The site on this MarR family transcriptional regulator poses a mixed chemical problem. Its helices offer small polar side chains and an acid among greasy ones, while the neighboring strands put arginines beside alanine, leucine and methionine. A binder has to cover the nonpolar parts without stranding a charge or a hydrogen-bonding group.

Target sequence: MDAPYQLIGQFLREHPDVFCVDCLAKAIEASPSQVSMATQRLLAGEAAFAARLDICSRCARRRMVIRAAA

Starting binder, a nanobody: QVQLQESGGGLVQAGSSLRLACAATGSIRSILAMGWYRQAPGKQRGMVAIILPDGRTYYADSVKGRFTISRDNAKNTVYLQMNSLKPEDTATYYCHALIPPGDTTDNDAHPYWGQGTQVTVSS

Structure prediction before any mutation:
């Protein structure tokens, strides 16, 4: 049961914006800890995702954000 | 180039404490995340604790309340305070960081790993 990993990957591919951990957690209804673990796994295992320090598209705060890479 | 150096591992008895440290050196503009992962023989490497640039922390459920991650930004160093150690905490502990490339306009971070430090907890 690796639902957060698959849900986050699908969400990011369907929404070509940048999202912080907290906003991803709200979007997929998971805890920030589950999301943080899942996003690190996405970033480590797939070149299709990237992280940087930027303004989150949803909450407008400057945070570490994740996006689907083109 | 960026390097991560872990220290502080060892052999201890159950119930003991250890403090791991990991220093990042090299051409570093910023660090997006630092953390600790661990791998026991025959198992996959798993997240232990992560600290984000704004100071927020996340922990694996198995270590919550026992382990504390912290960072000294002036030294680019992350620490893991491990209390109430159990035999199941026995693993190689790896420092991990997400760091953008130096001297470029590319802000996308790359993963960096330390060499690993052994923690062995005997019953």

Numbering runs sequentially along each chain, with no antibody scheme. All structures and binding effects here are computational predictions; none comes from a lab measurement.

At the start, the binder's CDR2 spans both surfaces: I50 and Y58 lie on the target's helices, while L52 and D54 meet its strands. L32 in CDR1 and residues 107 to 109 in CDR3 also sit on the strands, and framework M47 rests against target M37.

## Round 1: Position 58

In this model, Y58→K appears to leave the binder worse at binding the target. The tyrosine lies against target P32, S33 and S36, whereas the lysine variant has no reliable placement. A flexible, charged chain is probably a poor substitute for a flat ring on this helical patch. The working design keeps Y58.

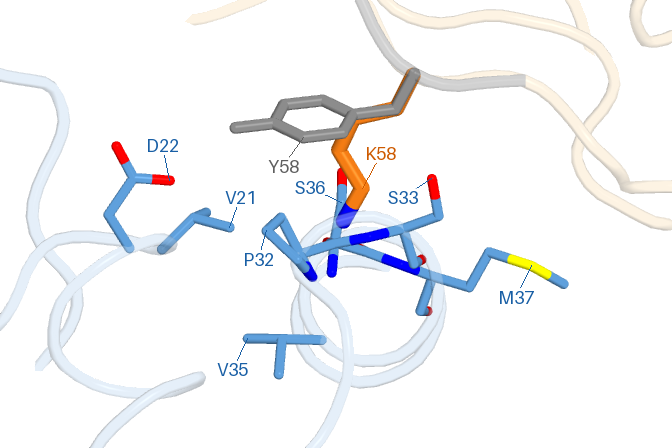
Y58→K laid onto the earlier pose near target P32, S33 and S36, with the old side chain gray, the new one orange and target residues blue. These views use one predicted model apiece and draw its polar contacts as dashes; the discussion ignores those that don't recur across predictions.

## Round 2: Positions 32 and 52

If I had to sum up the prediction for L32→Y with L52→G in a word, it'd be worse. Both binder leucines touch target M64, and L32 also covers target A51 and R52. The variant cannot be placed with confidence. Tyrosine may crowd the site or glycine may leave a gap, but the pair doesn't tell us which. Both leucines stay.

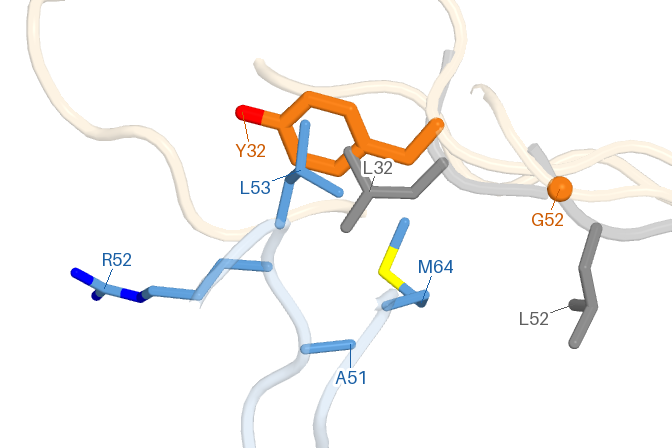
L32→Y and L52→G with target A51, R52, L53 and M64.

## Round 3: Position 53

For P53→G, the predicted outcome is essentially no change in affinity. The CDR2 proline only grazes target M64, so there is apparently little to lose. Glycine makes no lasting contact, although binder W113 picks up target A44. The replacement is not carried forward.

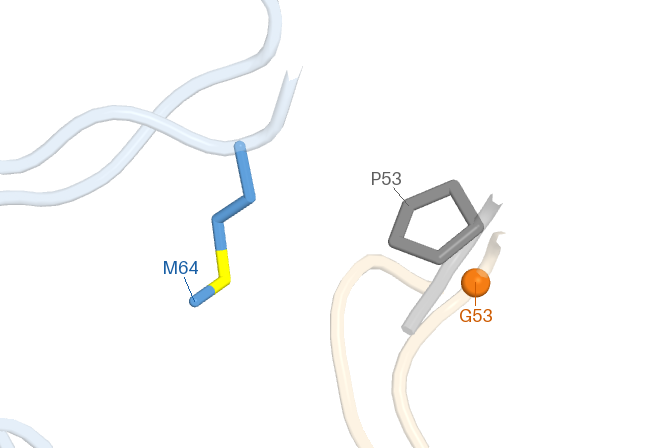
P53→G beside target M64.

## Round 4: Position 56

The sequence containing R56→D is predicted to bind the target more tightly. The arginine forms a salt bridge with target D22 but also sits near the like charge of target R63. Aspartate has no steady partner, so the gain may come from relieving that repulsion or from the accompanying shift in pose.

Binder Y37 and H96 now reach target A44, Y58 trades target P32 for M37, and binder N107 comes off target R52. D56 joins the working design.

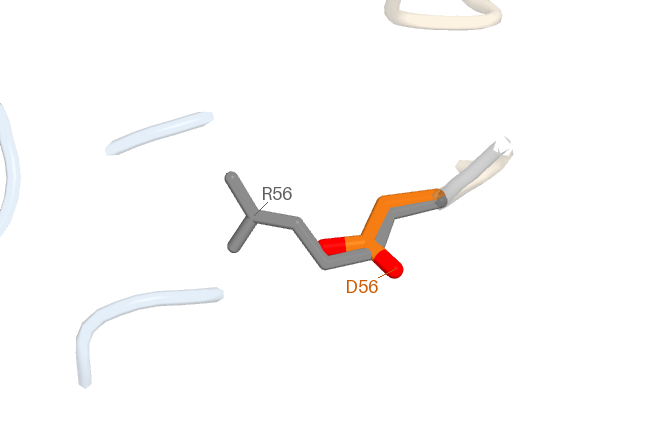
R56→D with the old binder laid onto the new pose, and no target residue close enough to draw.

## Round 5: Positions 52 and 58

Relative to the working design, L52→D with Y58→F makes the predicted interaction much weaker. In the current pose, binder L52 leans on target Q40, while Y58 covers target S33, S36 and M37 and hydrogen-bonds to S36. No dependable pose emerges for the variant. Putting charge at a packing position and removing the tyrosine hydroxyl could each be costly, and neither is kept.

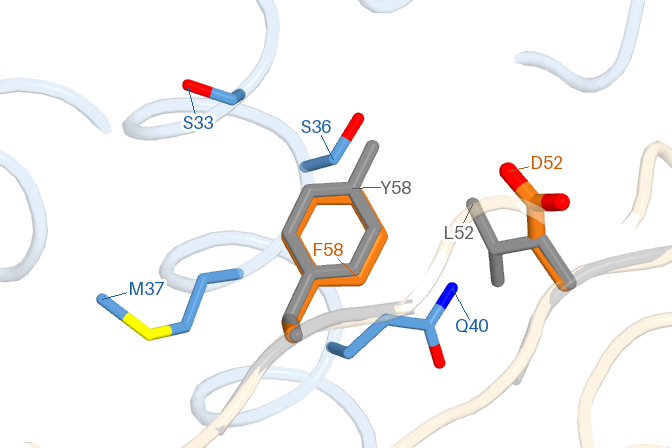
L52→D and Y58→F laid onto the earlier pose, with target S33, S36, M37 and Q40.

## Round 6: Position 50

Flagging I50→Q: probably looser than the working design in this model. Like isoleucine, glutamine rests on target Q40, and it adds a hydrogen bond to target S36. But the pose moves. Binder D54 and D56 pair with target R63 and binder L52 meets M64, while the Y37 and H96 contacts with target A44 and the Y58 contact with M37 disappear. The new polar contacts apparently don't pay for the rearrangement, so I50 stays.

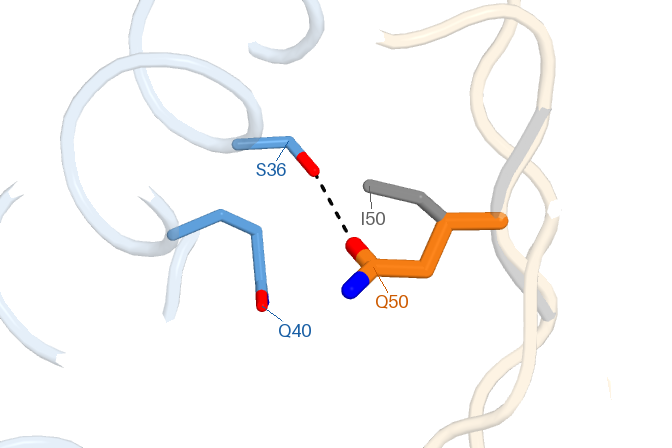
I50→Q with the old binder laid onto the new pose, beside target S36 and Q40.

## Round 7: Positions 54 and 111

In this model, D54→Q with P111→Q appears to weaken binding. Neither aspartate nor glutamine at 54 holds a target contact here. In CDR3, Q111 gains a hydrogen bond to the backbone of target L43, where proline had no steady contact, but binder L98 loses its packing on that same leucine. That trade, or a floppier loop, could explain the loss. The pair is dropped.

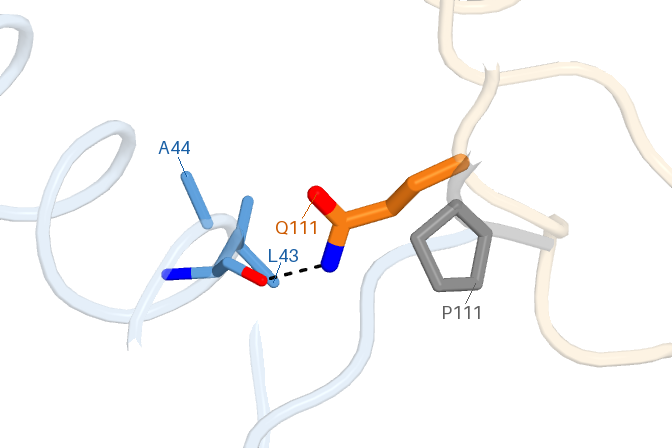
P111→Q near target L43 and A44.

## Round 8: Positions 53 and 54

My short summary of the prediction for P53→I with D54→Q would be much better. Two positions with no steady contacts now engage the strands. Binder I53 packs against target L53, a natural hydrophobic match, while Q54 lies along target R63 and hydrogen-bonds to the backbone of M64.

The pose shifts too. Binder L52 reaches target M64, Y58 swaps target M37 for V21, and Y37 and H96 leave target A44. Binder D56 ends up near the like charge of target D22. The credit belongs to the pair, and both replacements enter the working design.

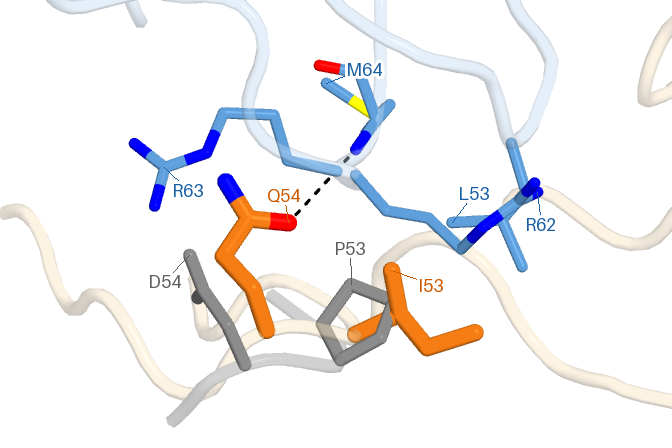
P53→I and D54→Q with the old binder laid onto the new pose, beside target L53, R62, R63 and M64.

## Round 9: Positions 54 and 107

For Q54→D with N107→Q, the predicted outcome is a large loss of affinity. Aspartate only brushes target R63, despite the opposite charge, and the hydrogen bond to the M64 backbone is gone. Binder position 107 skims target A51 and R52 either way. I suspect the shorter side chain at 54, though it isn't tested alone. Neither replacement is kept.

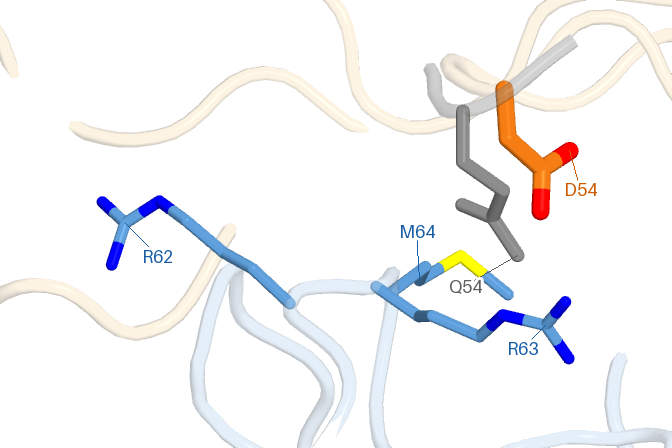
Q54→D beside target R62, R63 and M64.

## Round 10: Position 58

The sequence containing Y58→N is predicted to bind far more loosely. Tyrosine now spans target V21, P32, S33 and S36 and hydrogen-bonds to D22. Asparagine offers just a hydrogen bond to S36, and binder Q54 also slips off target R63. A small amide seems unable to replace the ring's coverage and reach, so Y58 stays.

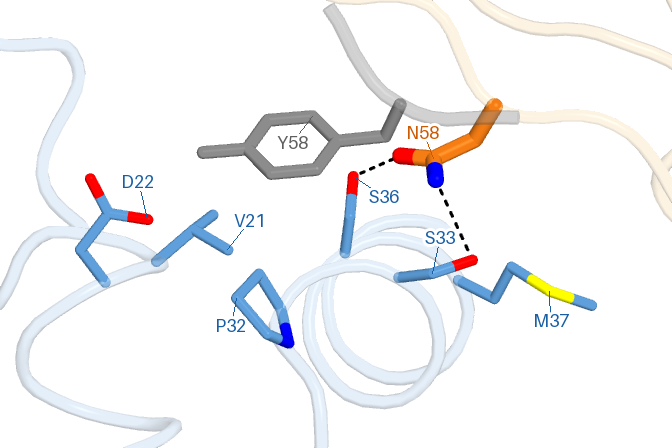
Y58→N with target V21, D22, P32, S33, S36 and M37.

## Round 11: Positions 58 and 107

Against the working design, Y58→N with N107→G makes the modelled interaction much weaker. This time N58 both packs against and hydrogen-bonds to target S33 and S36, but still misses V21, P32 and D22. Binder Q54 loses its bond to the target M64 backbone, and position 107 remains marginal. Y58→N alone is enough for a loss this large, and glycine doesn't rescue it. The pair is discarded.

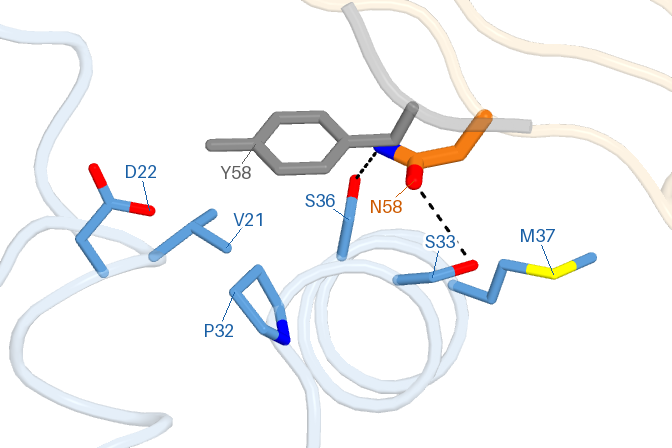
Y58→N among target V21, D22, P32, S33, S36 and M37.

## Round 12: Position 54

Flagging Q54→W: predicted to be far looser than the working design. Glutamine fits along target R63 while reaching the M64 backbone; with tryptophan, the model finds no convincing pose. The rigid indole is probably too bulky to do the same job. Q54 stays.

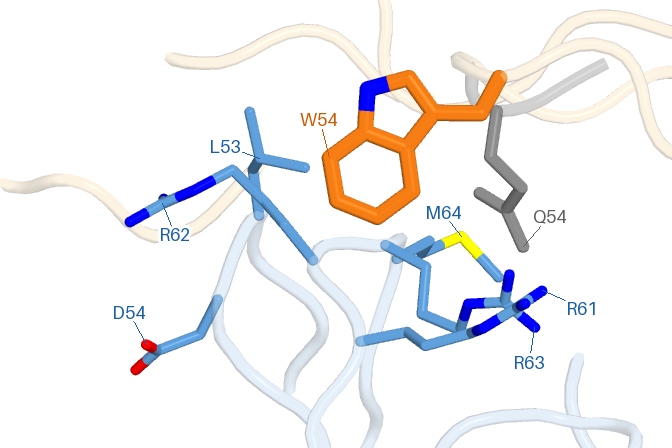
Q54→W laid onto the earlier pose, near target L53, R61, R62, R63 and M64.

## Round 13: Positions 50 and 107

In this model, I50→Q with N107→G appears to leave the binder better at binding the target. Q50 preserves the packing on target Q40 and adds a hydrogen bond to S36. G107, like asparagine, hardly meets target A51 and R52.

Glutamine makes the same contacts as in round 6, but now without a shift in pose. The remodelled CDR2 may accommodate it better, or glycine may ease CDR3; these results can't separate the two. Both replacements go into the working design.

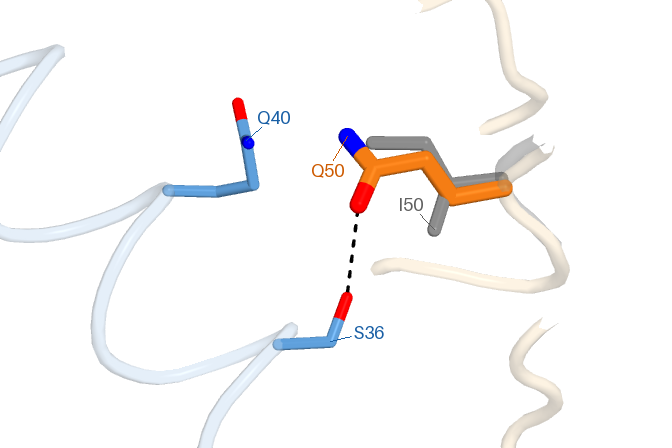
I50→Q beside target S36 and Q40.

## Round 14: Position 58

In a word, the prediction for Y58→H is worse. Histidine still covers target P32, S33 and S36 and hydrogen-bonds to S36, but it loses the V21 packing and the bond to D22. The smaller ring seems to do only part of tyrosine's job, so Y58 remains.

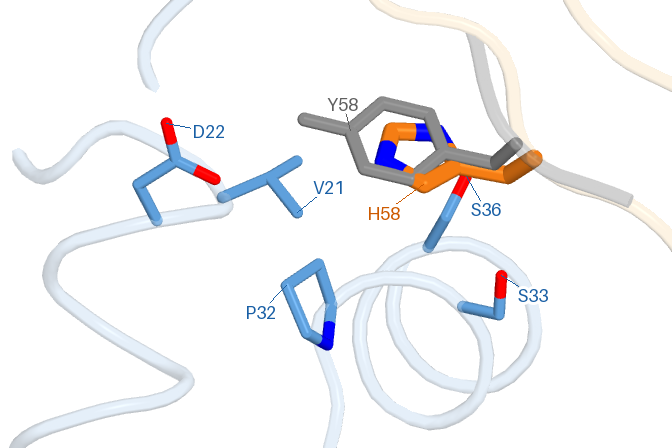
Y58→H with target V21, D22, P32, S33 and S36.

## Round 15: Positions 109 and 111

For A109→G with P111→Q, the predicted outcome is a steep drop in affinity. Binder A109 makes a backbone-to-backbone hydrogen bond with target A51, while P111 has no persistent contact. The variant's placement is uncertain. Glycine could in principle make the same bond, so my guess is that the replacements leave CDR3 too flexible to hold it. Neither is adopted.

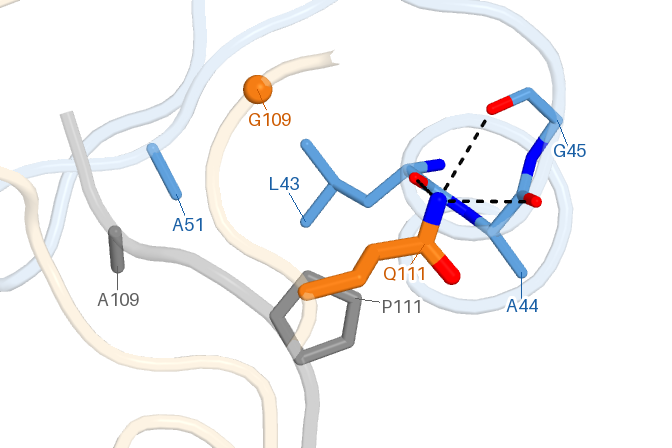
A109→G and P111→Q near target L43, A44, G45 and A51.

## Round 16: Positions 58 and 105

The sequence containing Y58→H and T105→E is expected to bind more loosely. Histidine again gives up target V21 and D22. Binder E105 packs on target L53, which threonine only grazes, while binder L52 gains target V21 and I53 gains M64. The outcome resembles Y58→H alone, so the extra packing apparently can't make up for the tyrosine. The working design is unchanged.

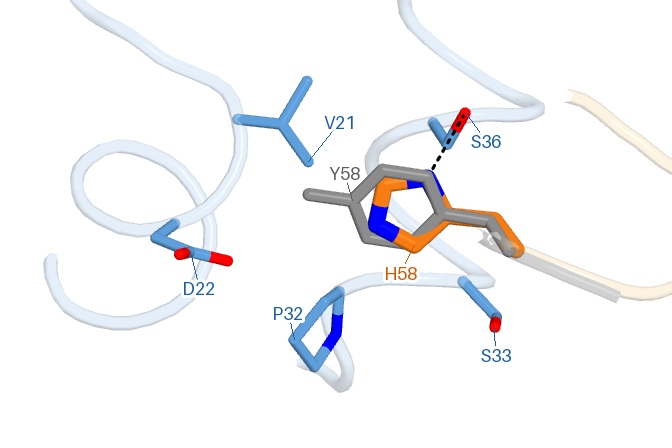
Y58→H beside target V21, D22, P32, S33 and S36.

## Round 17: Positions 58 and 108

Relative to the working design, Y58→H with D108→E makes the predicted interaction far weaker. Binder D108 rests on target A50 and forms salt bridges with both R52 and R67. Glutamate retains A50 and R67 but loses R52. H58 keeps its reduced packing without a hydrogen bond, and binder L52 picks up target V21.

The loss exceeds that of Y58→H alone, suggesting that the shorter acid fits this arginine pair better. Both replacements are dropped.

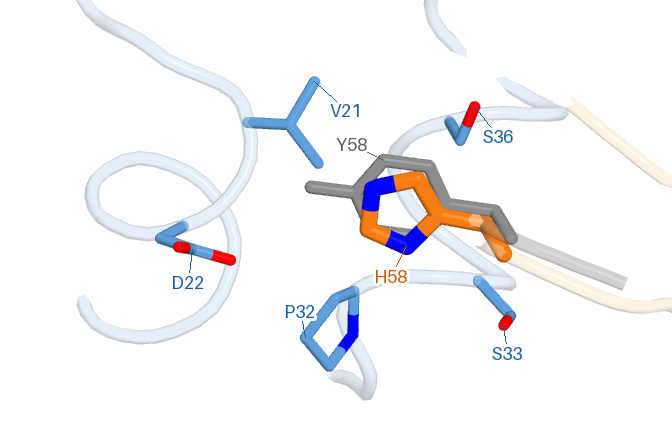
Y58→H shown with target V21, D22, P32, S33 and S36.

## Round 18: Positions 53 and 109

Flagging I53→S with A109→F: much looser than the working design, by prediction. The model can't settle on a pose. Serine removes the hydrophobic side chain that meets target L53, and phenylalanine adds bulk where the binder's backbone pairs with target A51. Either could be responsible, and neither is kept.

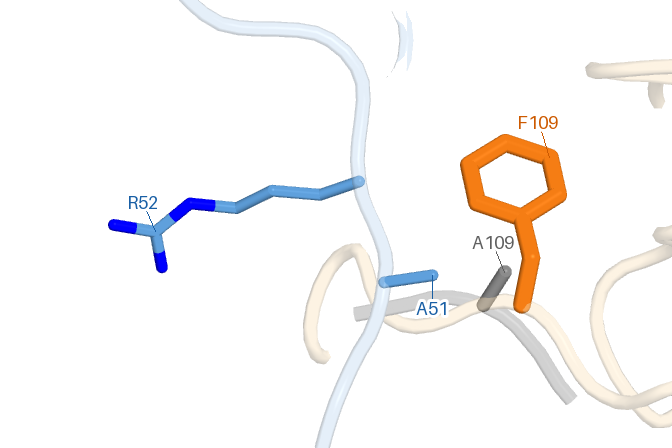
A109→F beside target A51 and R52.

## What the predictions favor

The best design overall comes from round 13 and carries I50→Q, P53→I, D54→Q, R56→D and N107→G. It is predicted to bind far better than the starting nanobody, with a confidently modelled interface.

Final sequence: QVQLQESGGGLVQAGSSLRLACAATGSIRSILAMGWYRQAPGKQRGMVAQILIQGDTYYADSVKGRFTISRDNAKNTVYLQMNSLKPEDTATYYCHALIPPGDTTDGDAHPYWGQGTQVTVSS

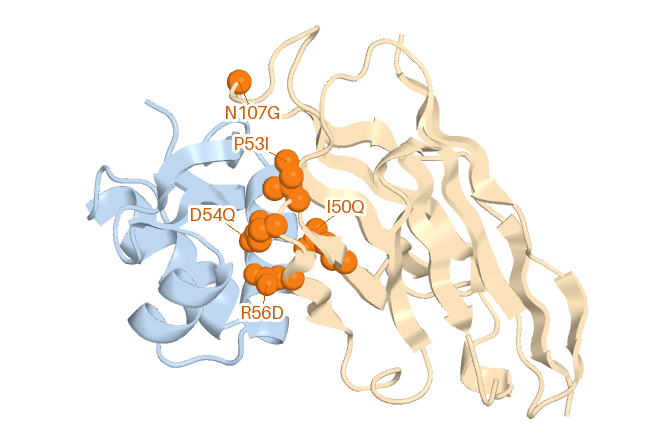
The whole final complex, with the target pale blue, the binder pale orange and side chains that differ from the start as orange spheres.

On the helices, the predictions favor tyrosine at binder position 58, with its ring across target V21, P32, S33 and S36 and a hydrogen bond to D22. Lysine, asparagine and histidine all fall short. Binder M47 covers target M37, and the Y59 backbone bonds to target S33. Q50 suits target S36 and Q40, though it helps only alongside G107 and the remodelled CDR2.

On the strands, they favor aliphatic side chains at binder 32, 52 and 53 over the patch around target L53 and M64. Position 54 suits a slender, neutral amide that can reach the M64 backbone. In CDR3, the preference is for a short acid at 108 to engage target R52 and R67, with alanine retained at 109 where the backbone pairs with target A51.

The things to avoid are shrinking Y58, adding bulk at 54 and placing arginine at 56 near target R63, although D56 brings its own like-charge neighbor in target D22. Changes at 32, 52, 109 and 111 also look risky, but are tested only in pairs. An added hydrogen bond or salt bridge is no guarantee here: the predictions favor polar contacts that leave the surrounding packing intact.